Interviewer: This site mixes exposed aromatic rings with backbone groups and charged side chains. How does a binder cover the greasy parts while satisfying the polar ones? The target is a Nudix hydrolase domain-containing protein from Actinomycetota, possibly just one domain of it.

The target sequence is: MAHRDGDGFLFCDCGREHWGLHGAAGLLLVRTDLDTAHVLLQLRAGWTHGGGTWAIPGGARDSHEDIVSAAIREAHEEVGVDSTRIDVRQVFADDHGSWRYDTVIALTNDDAGVYAANHESAETRWVPLHDVGGYDLHPGLAAHWTNIAELIRKELTG

The starting design, an 88-residue minibinder, is: NNNHVSDLEILLIIAAKLLYAGVSPEEALKILEKIIEKEGLEEHKETLEDIVYNMIKYPEGQEIVKAHREGKISEAELIRAFGKGYAQ

Structure prediction before any mutation:
């Protein structure tokens, strides 16, 4: 099986360059064991695209992976997420036509083993759900945050 | 697979080599702009300029270019380092 065969630039029908020959996926991890729901955010390193903004761990999907597996693999590589401690609930799709980003929403009842595992993240932080909209979010996440937050709230009450 | 390299990725490798060889940032951008114009690659101009800026401005970007020059990382690893942030 070819590892990292999704690595590469794709010029999208939306008129922008994207990373991920087979699209990309990220893990939006929600912690439920505290006084209110908290979302895992990472501060992007300055030298990266979107550096200095807050995002979720994620990256290019390999051709052999489904969306959930790609999001979990990237989260493990970037922030050490232990997949045995999370419960995947649903996927929010941002479909551009020729490229897509999938946000995998998952719950955990502890810290899921999270730590800053590589150089792409300057910091990781558990942020109360109601505070996330006030963070300087990566534009891709910011564009959909209201919709994603509503999905999270539904998962927490269902 | 790992041998598939797009036009943008080729331009990025050229950019890294020019900067490592001591070509000034201004002259490197002029060379790249001429290549873009001649080859009809204008769709990649914005992304290329953004990445070249990151190679120049940030110590971490400079270290990645240096690592590639020194043979410590492959061309694929260089491209991934600057490209991954475009996934969101």
């Amino acid at each position: 099986m070819a590892h990292r065969d999704g690595d590469g630039f794709l010029f999208c029908d939306c008129g922008r360059e994207h990373w991920g020959l087979h699209g990309a996926a990220g893990l939006l991890l929600v912690r439920t064991d505290l006084d209110t729901a908290h979302v895992l955010l990472q501060l992007r390193a300055g030298w990266t695209h979107g550096g200095g903004t807050w995002a979720i761990p994620g990256g290019a999907r390999d051709s052999h992976e489904d969306i959930v597996s790609a999001a979990i693999r990237e989260a493990h590589e970037e922030v050490g997420v232990d997949s045995t401690r999370i419960d995947v609930r649903q996927v929010f799709a941002d479909d551009h036509g020729s490229w897509r980003y999938d946000t995998v929403i998952a719950l955990t009842n502890d810290d899921a083993g999270v730590y800053a595992a590589n150089h792409e993240s300057a910091e990781t932080r558990w942020v109360p759900l109601h505070d996330v909209g006030g963070y300087d979010l990566h534009p891709g996440l910011a564009a959909h945050w209201t919709n994603i937050a509503e999905l999270i709230r539904k998962e927490l009450t269902g | 697979n790992n041998n598939h390299v797009s036009d943008l990725e080729i331009l990025l490798i050229i950019a890294a080599k020019l900067l490592y060889a001591g070509v000034s940032p201004e002259e490197a951008l002029k060379i790249l702009e001429k290549i873009i114009e001649k080859e009809g690659l204008e769709e990649h101009k914005e992304t290329l300029e953004d990445i070249v800026y990151n190679m120049i401005k940030y110590p971490e970007g400079q270290e990645i270019v240096k690592a590639h020059r020194e043979g410590k990382i492959s061309e694929a690893e260089l491209i991934r380092a600057f490209g991954k942030g475009y996934a969101q």

Designer: It has to match each patch in both shape and chemistry. All the structures and outcomes here are a model's predictions, plausible but untested.

Interviewer: Take glutamate 9 to threonine, in the binder's first helix.

Designer: Predicted binding is much weaker. Glu9 lies against the target's Phe9 and hydrogen-bonds to its backbone. Threonine only grazes that residue, probably because its short, branched side chain cannot make the same bond.

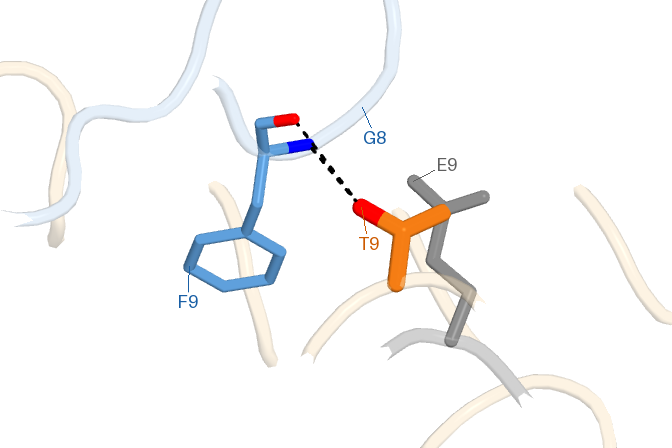
Glutamate 9 to threonine near target Gly8 and Phe9, with the old side chain gray, the new one orange and target residues blue. Throughout, dashed lines are the polar contacts of just the one model drawn; only those that persist from model to model count as bonds in the text.

Interviewer: What about phenylalanine 82 to glutamine, in the fifth helix?

Designer: That design scores far below the start. Phe82 hardly meets the target, while glutamine rests on target Trp47 and bonds to its backbone. But the binder's Leu8, Thr47 and Ile51 lose packing, so the ring may support the binder's own shape.

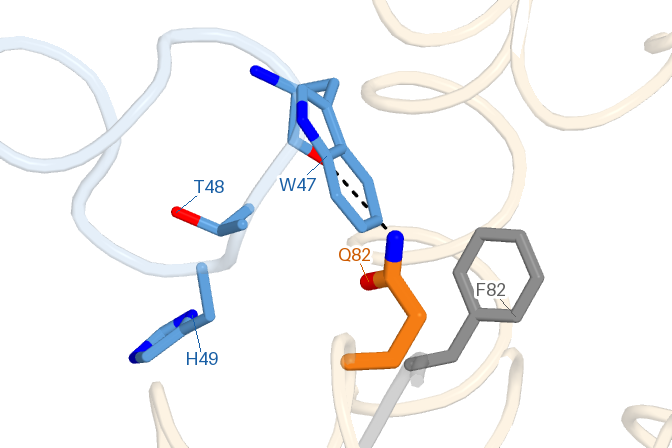
Phenylalanine 82 to glutamine, with target Trp47, Thr48 and His49.

Interviewer: And glutamate 9 to leucine?

Designer: It is expected to hurt badly. Leucine has no polar group for the target's Phe9 backbone and keeps no lasting contact. Being greasy beside a ring seems insufficient.

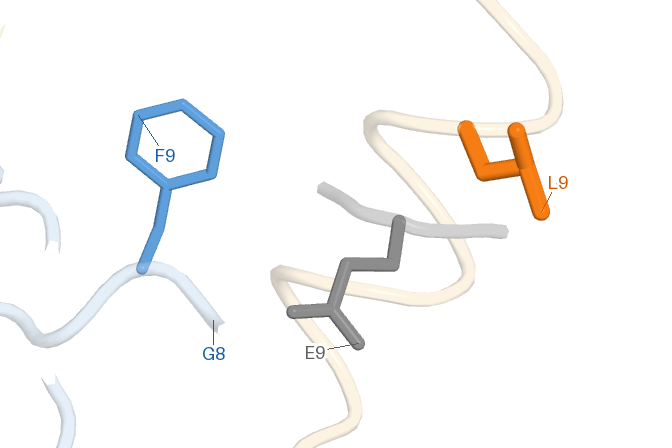
Glutamate 9 to leucine beside target Gly8 and Phe9.

Interviewer: How does tyrosine 86 to phenylalanine fare, in the fifth helix?

Designer: Predicted binding is essentially unchanged. The ring stays on target Phe9 and His49 and adds Glu17, while losing His18 and Trp19, including a backbone bond to the latter. The hydroxyl looks dispensable, but the start remains the running best.

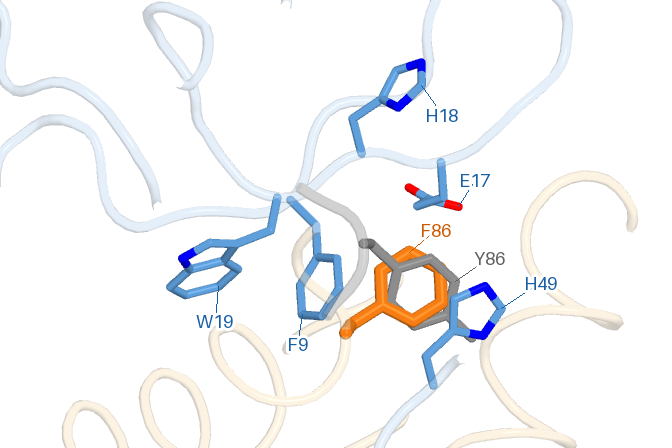
Tyrosine 86 to phenylalanine among target Phe9, Glu17, His18, Trp19 and His49.

Interviewer: At the binder's C-terminus, what does glutamine 88 to tyrosine do?

Designer: It is predicted to bind better, and becomes the running best. Glutamine lies against target Tyr101, His138 and Gly140. Tyrosine covers Tyr101, Gly140 and Leu141, hydrogen-bonds to Asp94 and the Gly140 backbone, and engages Arg44 through its own backbone. A ring with a polar tip appears to suit this mixed pocket.

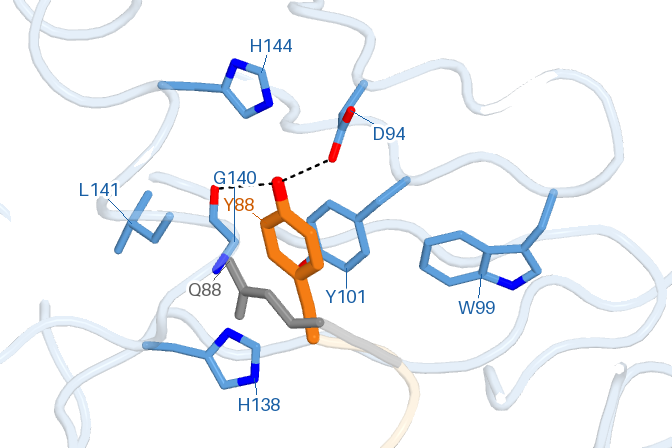
Glutamine 88 to tyrosine, with target Asp94, Tyr101, His138, Gly140 and Leu141.

Interviewer: With Tyr88 in place, what about phenylalanine 82 to glutamate?

Designer: Predicted binding is sharply reduced. Glutamate sits closer against target Trp47, but the binder's Asn54 loses its bond there, and Leu8 and Ile51 again lose packing. Both polar replacements disturb distant contacts, which suggests a structural role for Phe82.

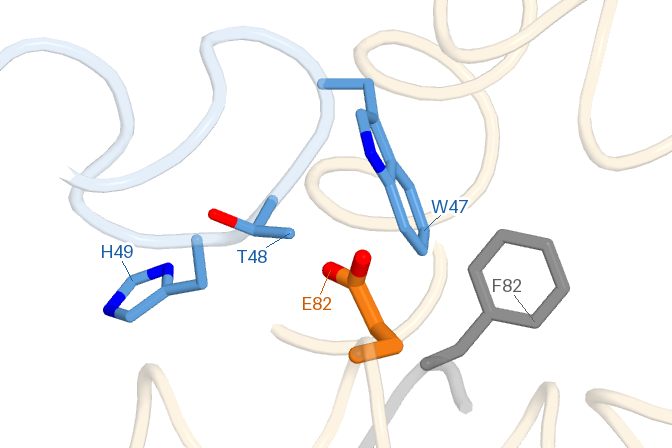
Phenylalanine 82 to glutamate near target Trp47, Thr48 and His49.

Interviewer: Consider two fifth-helix edits together: arginine 80 to glycine and alanine 87 to glutamate.

Designer: The pair scores below the running best. Glycine gives up arginine's salt bridges to target Asp7, Glu74 and Glu77. Glu87 pairs with target Arg44 but leaves Trp19, and the binder's Tyr88 loses its bond to Arg44. Either edit could be responsible.

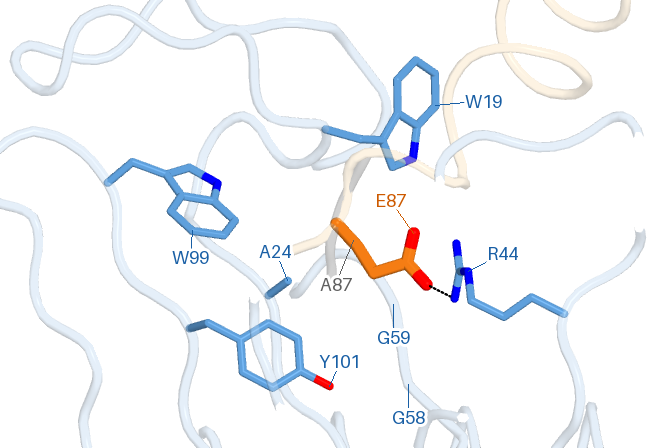
Alanine 87 to glutamate, with target Trp19, Arg44 and Gly59.

Interviewer: And leucine 8 to lysine, in the first helix, with lysine 84 to glutamate, in the fifth?

Designer: This design is predicted to bind far worse. Lys8 retains leucine's packing and adds a salt bridge to target Glu17. Position 84, though, loses bridges to target Glu74, Glu78 and Glu120. Repulsion from that acidic cluster is plausible, but the binder's Glu9 also loses its backbone bond, and neither edit is isolated.

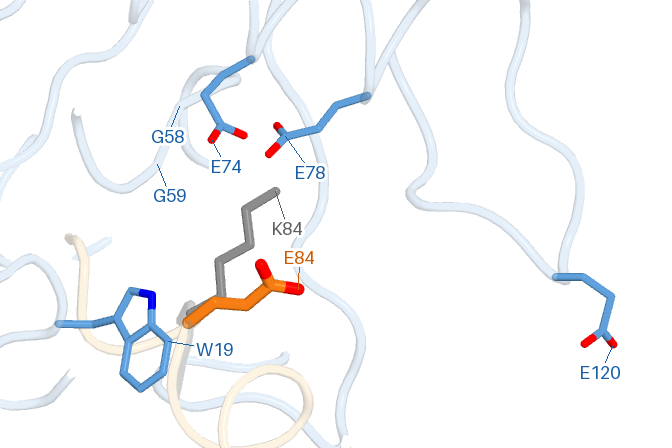
Lysine 84 to glutamate, with target Trp19, Glu74, Glu78 and Glu120.

Interviewer: What happens with aspartate 50 to serine, in the third helix?

Designer: It scores about level with the running best, and is not kept. Serine drops aspartate's hydrogen bond to target His49, so that bond seems to contribute little.

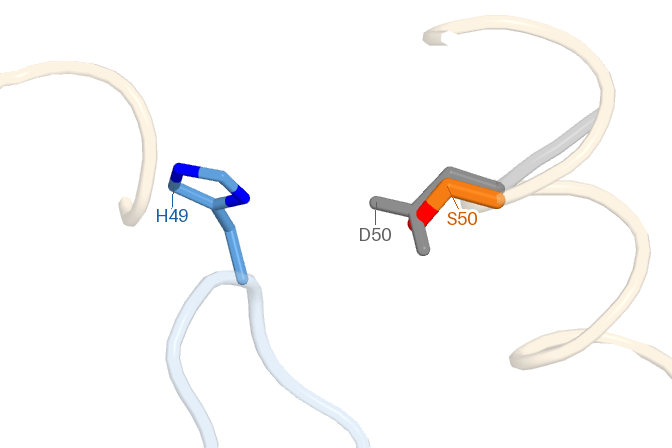
Aspartate 50 to serine beside target His49.

Interviewer: How about arginine 80 to tyrosine?

Designer: The edit is expected to hurt. Tyrosine still lies against target Asp7 and Trp19 and reaches Met1, but forms no salt bridges. Arginine's attraction to the acids apparently outweighs its closeness to the target's positive Arg4.

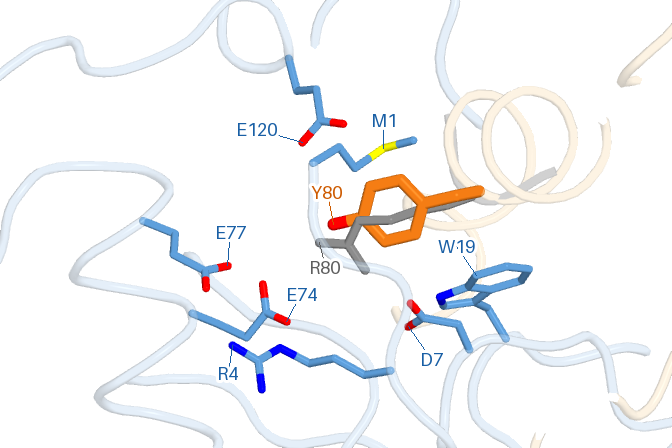
Arginine 80 to tyrosine, with target Met1, Arg4, Asp7, Trp19, Glu74 and Glu77.

Interviewer: Take glutamate 43 to arginine with aspartate 50 to glutamate, both in the third helix.

Designer: Predicted binding is improved, and both edits join the running best. Arg43 rests on target Phe11 and Glu50 bonds to target His49, just as their predecessors do. Elsewhere, the binder's Lys84 and Tyr86 each lose a polar contact. The contacts don't explain the gain, and neither edit can be credited alone.

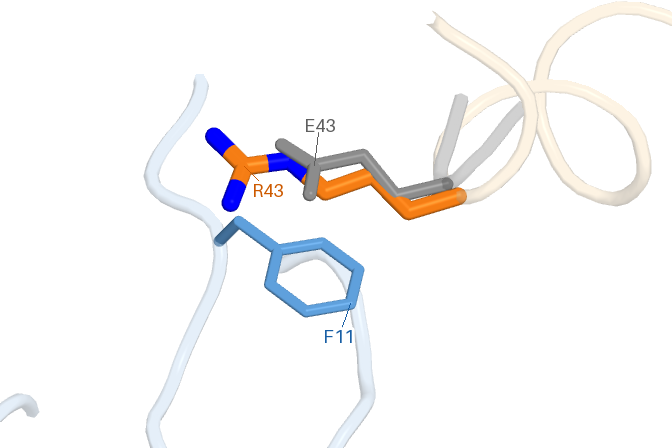
Glutamate 43 to arginine next to target Phe11.

Interviewer: What of asparagine 54 to glutamine, in the third helix, with tyrosine 86 to serine?

Designer: Together they score far below the running best. Gln54 stays against target Trp47 but loses the bond to its backbone. Ser86 only brushes target Phe9, abandoning His18, Trp19 and His49, and the binder shifts on the target. Since phenylalanine is tolerated at 86, losing the ring may matter, though Gln54 could share the blame.

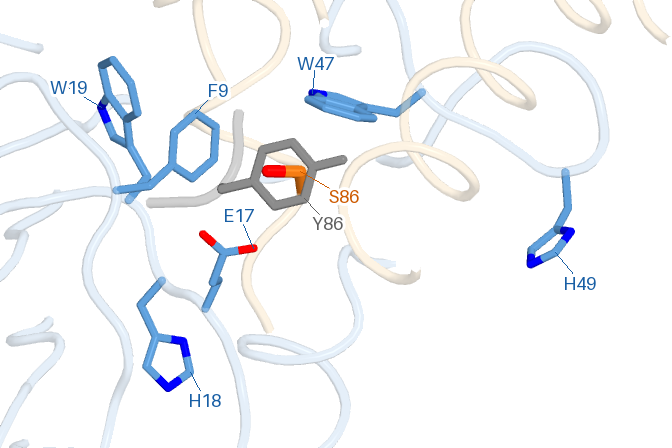
Tyrosine 86 to serine among target Phe9, His18, Trp19 and His49.

Interviewer: And glutamate 9 to asparagine?

Designer: Predicted binding is stronger, making this the running best. Asparagine preserves both the packing and the backbone bond at target Phe9. The binder's His4 now lies on target Ser98 and hydrogen-bonds to Asp13 and the Phe11 backbone, although Tyr86 and Tyr88 lose some packing. The shorter, neutral side chain may let the binder's N-terminal loop settle onto the target.

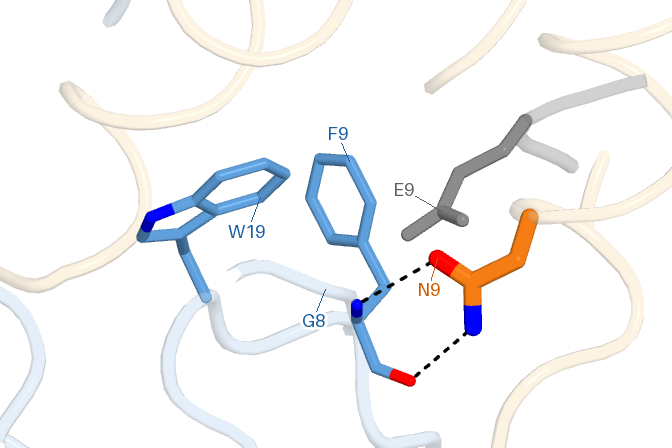
Glutamate 9 to asparagine, with target Gly8, Phe9 and Trp19.

Interviewer: What does tyrosine 88 to tryptophan do?

Designer: It is predicted to bind about as well, so Tyr88 stays. Tryptophan adds packing against target Ile56 and Trp99 and a backbone bond to His138, but forfeits the bonds to Asp94 and Gly140. Extra surface seems to offset the lost polar tip.

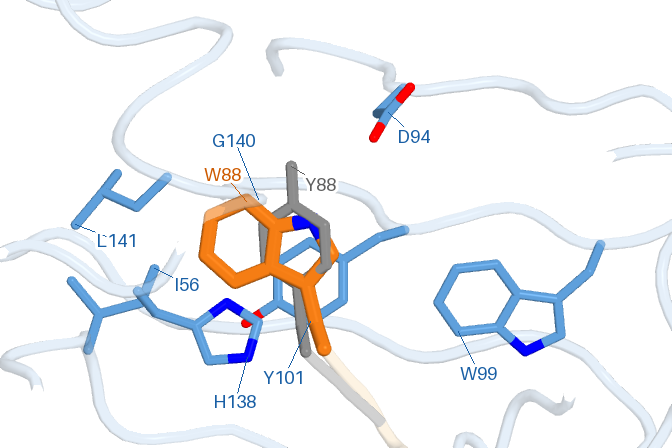
Tyrosine 88 to tryptophan, with target Ile56, Asp94, Trp99, Tyr101, His138 and Gly140.

Interviewer: And asparagine 9 to tryptophan?

Designer: That design is predicted to bind worse. Tryptophan loses its hold on target Phe9 and merely skims Asp7 and Gly8, while the binder's His4 loses its new contacts. Like threonine and leucine, it lacks the backbone bond that glutamate and asparagine share.

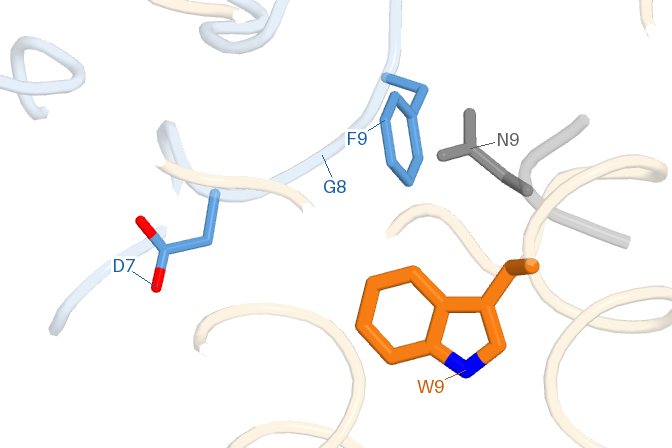
Asparagine 9 to tryptophan near target Asp7, Gly8 and Phe9.

Interviewer: Which design comes out best overall?

Designer: The one combining glutamine 88 to tyrosine, glutamate 43 to arginine, aspartate 50 to glutamate and glutamate 9 to asparagine. It scores far above the start, and its interface is modelled with confidence.

Its sequence is: NNNHVSDLNILLIIAAKLLYAGVSPEEALKILEKIIEKEGLERHKETLEEIVYNMIKYPEGQEIVKAHREGKISEAELIRAFGKGYAY

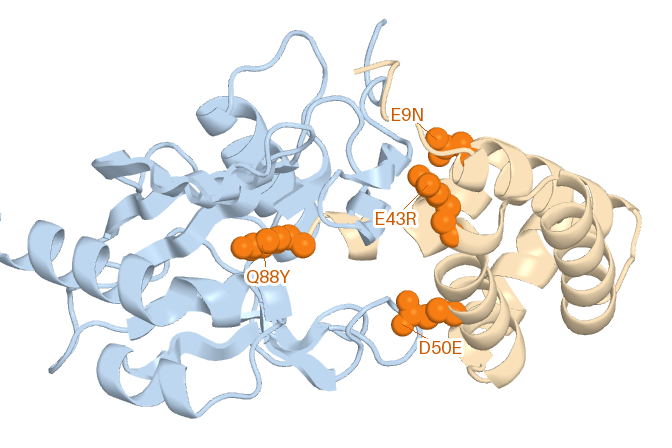
The whole final complex, with the target pale blue, the binder pale orange and side chains that differ from the start as orange spheres.

Interviewer: So what does this target want from a binder?

Designer: The predictions favor a polar side chain at binder position 9 that can bond to the target's Phe9 backbone, with asparagine the best tried. They favor a large aromatic at 88, against target Tyr101 and Leu141, and probably a ring at 86, over target Phe9 and His49. Arg80 suits the nearby acids, and Lys84 likely does too. Phe82 is worth keeping despite its slight contact, and Arg43 and Glu50 are supported only as a pair. Around these, the binder's Leu8, Leu12 and Ile51 cover target Phe9, while Asn54, Tyr58 and Ile64 meet target Trp47.

The predictions argue against threonine or greasy residues at 9, polar replacements at 82 and removing the charge at 80. Less certainly, they disfavor an acid at 84 and a small residue at 86. A new contact at the edited position is not enough when others are lost across the interface.